Antibody Fv variants against a Lysobacter DUF4189 protein

The target is a DUF4189 domain-containing protein from Lysobacter: MRRYRRRFFLFLLCASTQASGEGKCPEGYYQAPGPEQGVINCLPRSTSTDNTEPQDGGPRWASRWGAIAFDYGVSNVGLGIAVASSSKRRAKSAALADCRAKGGLDCRVNLIYDNQCAVVIAATGYSRAHGGATTEIAAQRGMELCKAEGFDNCQVYYKACSLPEQIQ

The starting Fv, with VH and VL each numbered sequentially: VH: QVQLVQSGAEVKKPGSSVKVSCKASGYTFTNHPISWVRQAPGQGLEWMGRINPNSGGTNYAQKFQGRVTITADKSTSTAYMELSSLRSEDTAVYYCARFNDSVYPEVDKHYWGQGTTVTVSS VL: QSVLTQPPSASGTPGQRVTISCSGSSSNIGFLEVNWYQQLPGTAPKLLIYDSINFPRGVPDRFSGSKSGTSASLAISGLQSEDEADYYCAATELSLKAYVFGGGIKLTVL

All structures and binding effects here are computed estimates that still need testing at the bench.

1. Bearing the VH D101F and VL L94V replacements, the Fv is predicted to bind more strongly than the starting design. In CDR-H3, D101 only grazes target Y126, whereas F101 lies against target E149 and forms a backbone hydrogen bond with target R128. Removing a negative charge near a glutamate plausibly helps. In CDR-L3, V94 keeps the leucine's contact with target E144. The pose also shifts, so neither replacement can take the credit alone. This design becomes the baseline.

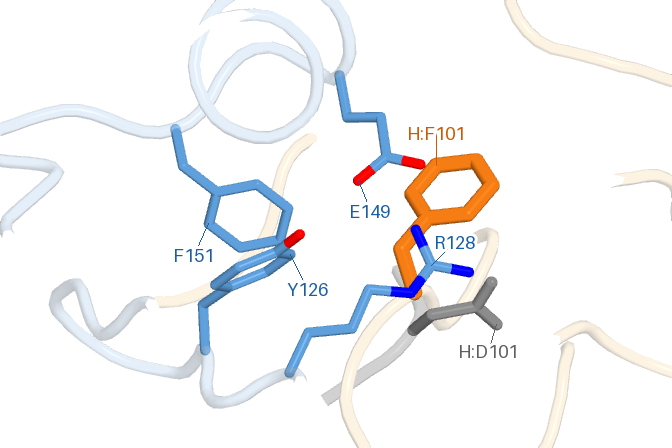
VH D101F with target Y126, R128, E149 and F151, showing the old side chain in gray, the new one in orange and target residues in blue. The close-ups each come from a single predicted structure, whose polar contacts are dashed; a bond that most other predictions lack is treated as absent in the text.

2. The VH S55D variant, modelled in complex with the target, seems to bind about as well as the baseline. S55, in CDR-H2, hydrogen-bonds to target D152. The aspartate still touches D152 but trades that bond for a close approach of two negative charges. That looks unfavorable, and the contacts do not explain why it costs so little. The baseline keeps S55.

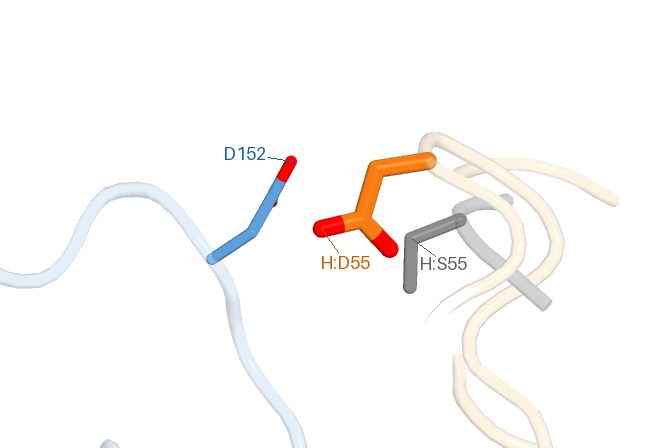
VH S55D beside target D152.

3. With VH Y104G, predicted binding improves relative to the baseline. The CDR-H3 tyrosine rests against target S127, while the glycine only skims target D71 and Y72. The pose shifts, and although VH V103 leaves target N110, VH N31, N52 and F101 gain contacts with target T124, D152 and Y126, respectively. A small, flexible residue here may let the surrounding loops seat better. G104 is carried forward.

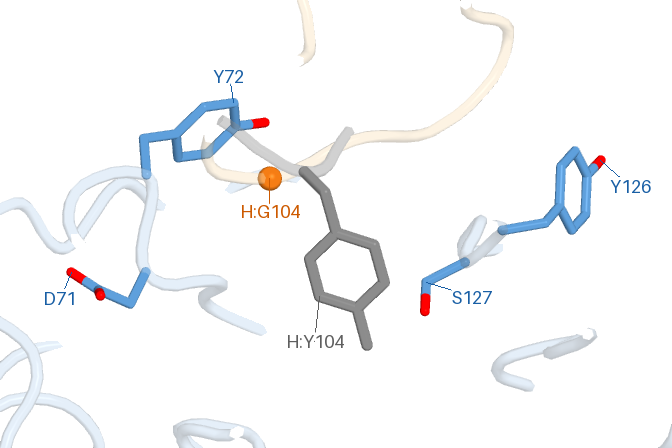
VH Y104G with target D71, Y72, Y126 and S127.

4. So, VH S55N versus the baseline: the two are predicted to bind about the same. Asparagine preserves the serine's hydrogen bond to target D152 and also leans on that residue. Nearby, VH N54 gains a hydrogen bond to the same aspartate while VH N52 loses its packing there. This looks like an even exchange within CDR-H2, and the baseline stays as it is.

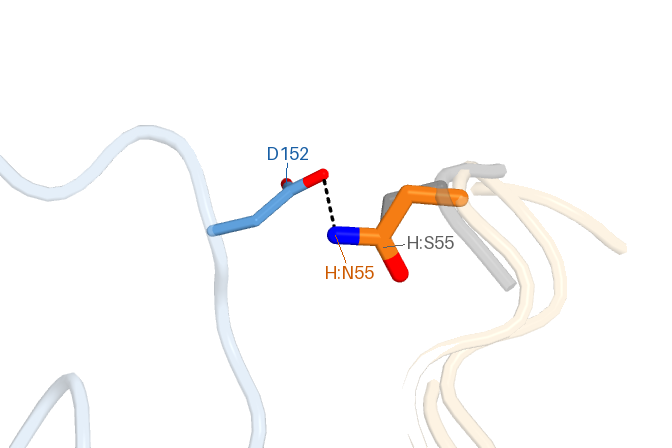
VH S55N beside target D152.

5. Bearing the VL Y50Q replacement, the Fv is expected to bind less strongly than the baseline. Y50 is a framework residue, yet it hydrogen-bonds to R108 on a target strand. Glutamine loses that bond and makes only glancing contact with target R128, perhaps because it lacks the ring's reach and rigidity. VH F101 and V103 also come away from target Y126 and Y72, respectively. Y50 stays.

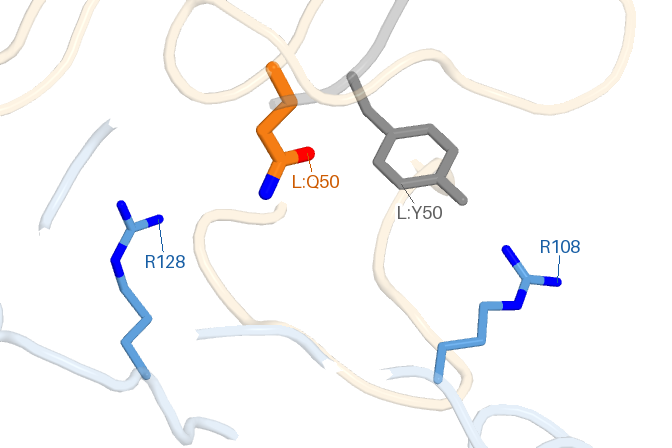
VL Y50Q with target R108 and R128.

6. The variant with VH S102N and VL V94L, modelled on the target, appears to be a weaker binder than the baseline. In CDR-H3, S102 touches target Y126 and hydrogen-bonds to the backbone of target S127. N102 still meets both residues and adds target G125. In CDR-L3, leucine keeps target E144 and L145 but loses the valine's contact with target A148. The bond from VL Y50 to target R108 also disappears. Either larger side chain could be disturbing the fit, and neither is kept.

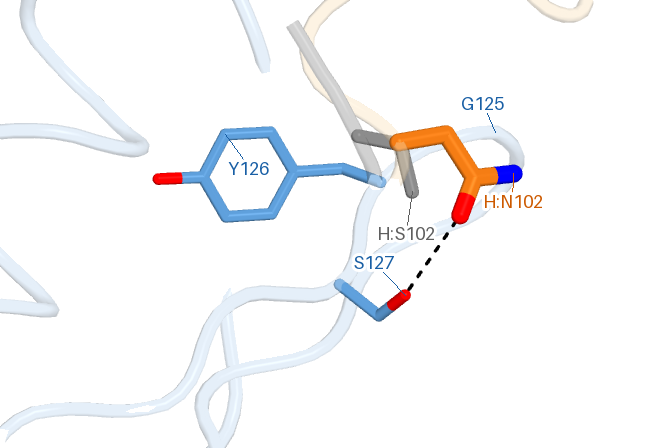
VH S102N with target G125, Y126 and S127.

7. With VH F101P, VH V103G and VL F31G together, computed binding deteriorates relative to the baseline. Proline gives up the hold of VH F101 on target Y126 and R128 and hardly reaches target E149. Glycine at VH 103 loses the valine's packing against target F70, Y72 and S127, along with its main-chain hydrogen bond to S127. In CDR-L1, F31 covers R141, E144 and L145 on the target helix, whereas glycine only brushes R141. Lost contact surface is a likely cause, though its share at each site is unknown. The baseline is unchanged.

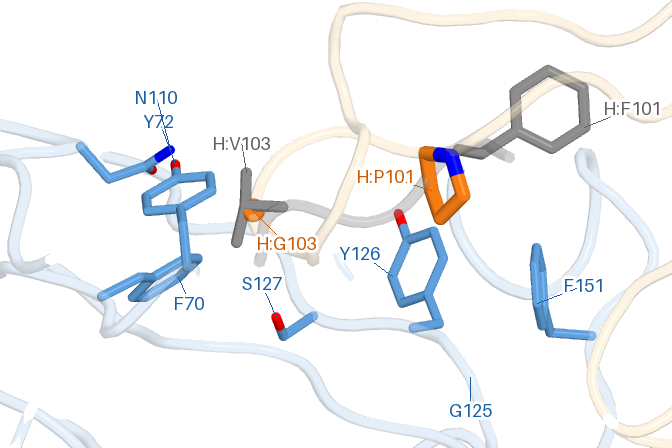
VH V103G and F101P with target F70, Y72, N110, G125, Y126, S127 and F151.

8. So, VH V107S plus VL K97T versus the baseline: predicted binding is about equal. Serine in CDR-H3 touches target Y72 as the valine does, and threonine in CDR-L3 takes over the lysine's contact with target A148. These contacts seem to need neither the valine's hydrophobicity nor the lysine's charge. Neither replacement is carried forward.

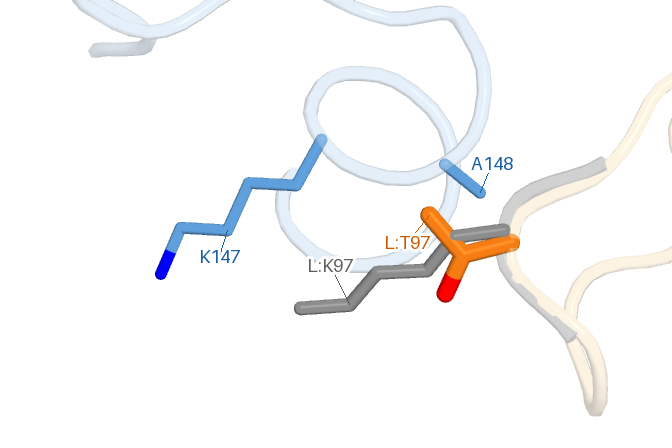
VL K97T with target K147 and A148.

9. Bearing VH F101A and VL F31G, the Fv is predicted to bind less strongly than the baseline. Alanine loses the ring's contacts with target Y126 and E149 and scarcely meets target R128, while the glycine has no lasting contact with the target at all. VH V103, though unchanged, loses its main-chain bond to target S127. This suggests that one or both phenylalanines help hold CDR-H3 against the target strand. Both stay in the baseline.

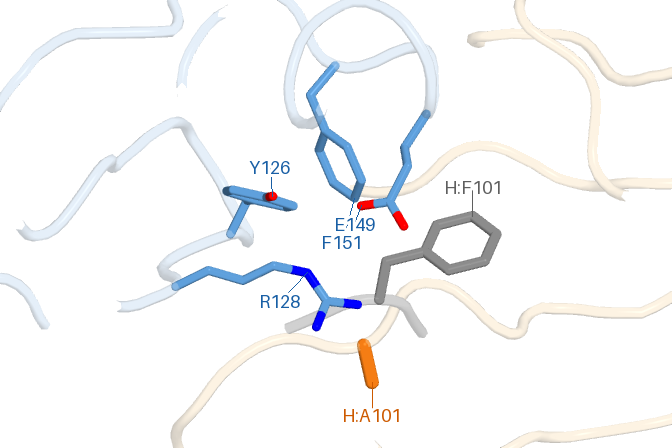
VH F101A with target Y126, R128, E149 and F151.

10. The variant with VH V107A, VL I53S and VL E93D, modelled in the complex, is seemingly a stronger binder than the baseline. VH A107 keeps the contact with target Y72. Position 53 in CDR-L2 makes no consistent target contact as either residue, and position 93 in CDR-L3 goes from none to a faint touch on target A148. Elsewhere, VH V103 loses target Y72. These contacts do not account for the gain. All three replacements enter the baseline.

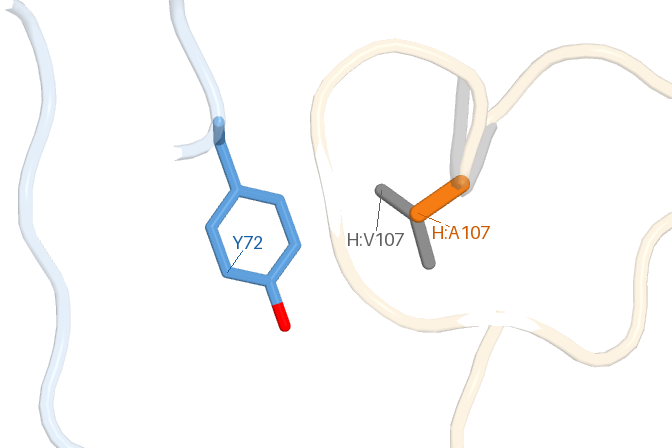
VH V107A beside target Y72.

11. With VL T92L, predicted binding deteriorates sharply relative to the baseline. T92, in CDR-L3, sits against L145, A148 and E149 on the target helix and hydrogen-bonds to E149. Leucine touches the same residues but has no hydroxyl to offer. CDR-H3 contacts also rearrange, with VH F101, V103 and P105 losing their packing against target Y126, S127 and G73, respectively. The lost bond and the extra bulk probably both matter. T92 is retained.

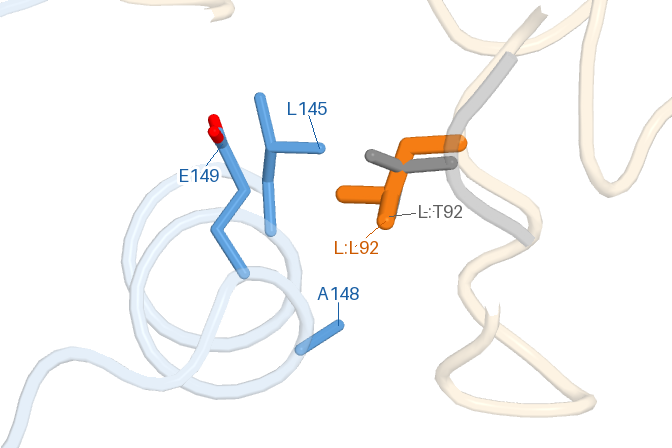
VL T92L with target L145, A148 and E149.

12. So, VH G104H with VL T92E and V94N versus the baseline: the variant is computed to bind far more weakly. The histidine reaches target G125, in place of the glycine's light touch on target D71 and Y72. VL E92 swaps the hydrogen bond to target E149 for a neighboring negative charge. VL N94 hydrogen-bonds to target E144 but gives up the valine's packing along the helix, and the pose shifts. Design 11 makes VL 92 a reasonable suspect, although the other replacements may contribute. None is kept.

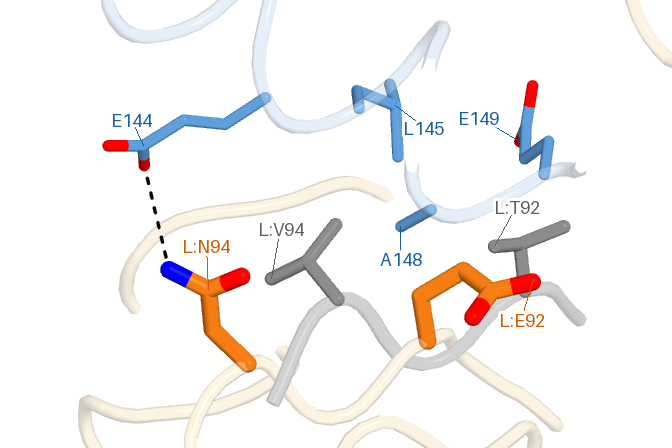
VL T92E and V94N with target E144, L145, A148 and E149.

13. Bearing VH F101H, VH G104H and VL V94K, the Fv is expected to bind much less strongly than the baseline. VH H101 keeps target E149 but loses target Y126 and the backbone bond with target R128, and VH H104 only grazes target Y72. The lysine forms a salt bridge with target E144 in place of the valine's broader contact with the helix. The pose moves, and VH P105 and A107 let go of target G73 and Y72, respectively. The salt bridge apparently cannot offset the combined losses, and the baseline stands.

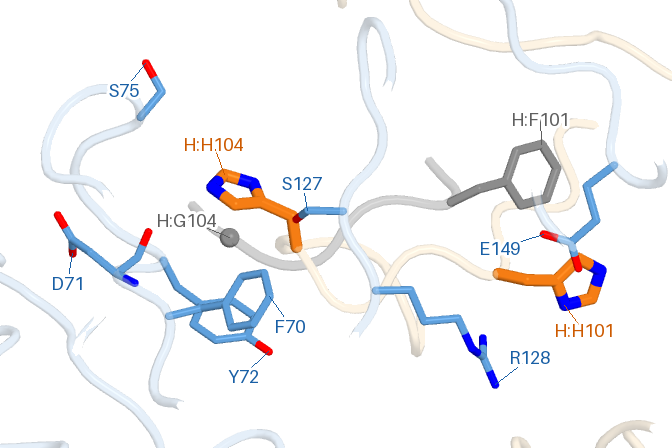
VH F101H and G104H with target F70, D71, Y72, S75, S127, R128 and E149.

14. The variant with VH F101W and VL F31W, modelled with the target, appears to be a weaker binder than the baseline. VH W101 spreads further than phenylalanine, across target Y126, R128, L145, E149 and F151, and makes a main-chain bond to target S127. VL W31 gains target Q140 and a hydrogen bond to target E144, but loses target L145 and the backbone bond with target R141. In the shifted pose, VH S102 and V103 lose their own bonds to target S127, so the larger rings may gain contact at their neighbors' expense. Both phenylalanines remain.

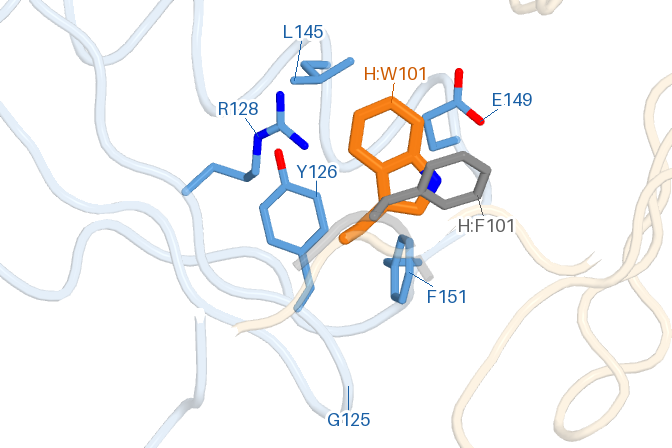
VH F101W with target G125, Y126, R128, L145, E149 and F151.

15. With VH N59P, predicted binding deteriorates greatly relative to the baseline. Neither residue at this CDR-H2 position has a stable target contact. However, VH N52 and S55 lose their hydrogen bonds to target D152, while VH N54 gains one. Proline restricts the backbone and lacks an amide hydrogen, so it may distort CDR-H2 as a whole. That fits better than blaming the S55 bond alone, which design 2 loses at little cost. N59 stays.

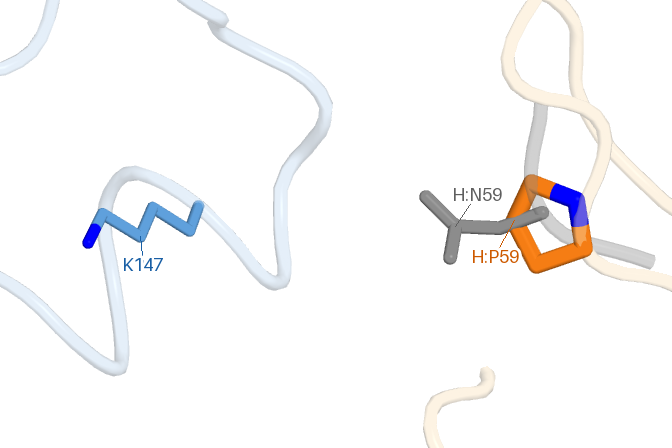
VH N59P with target K147.

The best design overall is design 10, which is predicted to bind far more strongly than the start. It carries VH D101F, Y104G and V107A with VL I53S, E93D and L94V.

Its sequence: VH: QVQLVQSGAEVKKPGSSVKVSCKASGYTFTNHPISWVRQAPGQGLEWMGRINPNSGGTNYAQKFQGRVTITADKSTSTAYMELSSLRSEDTAVYYCARFNFSVGPEADKHYWGQGTTVTVSS VL: QSVLTQPPSASGTPGQRVTISCSGSSSNIGFLEVNWYQQLPGTAPKLLIYDSSNFPRGVPDRFSGSKSGTSASLAISGLQSEDEADYYCAATDVSLKAYVFGGGIKLTVL

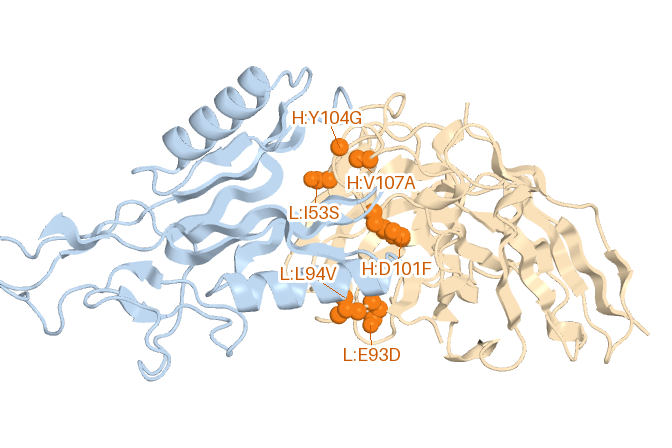
The whole final complex, with the target in pale blue, the Fv in pale orange and side chains that differ from the start as orange spheres.

The predictions favor a binder that holds the target's Y126 to R128 strand and its R141 to E149 helix together. Along the strand, that means phenylalanine at VH 101, with serine at VH 102 and valine at VH 103 hydrogen-bonding to the target backbone, followed by a compact glycine at VH 104. Along the helix, it means a small hydrogen-bonding threonine at VL 92, accompanied by nonpolar VL F31, L32 and V94. Around this core, VL Y50 bonds to target R108, VL D51 pairs with target R128, and polar VH R50 and N52 engage the target from A148 to D152. Single replacements support VH G104, VH N59, VL Y50 and VL T92, while the other preferences rest on combined replacements or modelled contacts alone.

VH 55, VH 107 and VL 97 appear tolerant of the residues tried. The predictions disfavor a bulky or acidic residue at VL 92, large rings at VH 104, proline at VH 59, and jointly shrinking or enlarging the phenylalanines at VH 101 and VL 31. They also argue against accepting a new salt bridge or extra contact when the backbone bonds between CDR-H3 and the target strand are lost in the same design.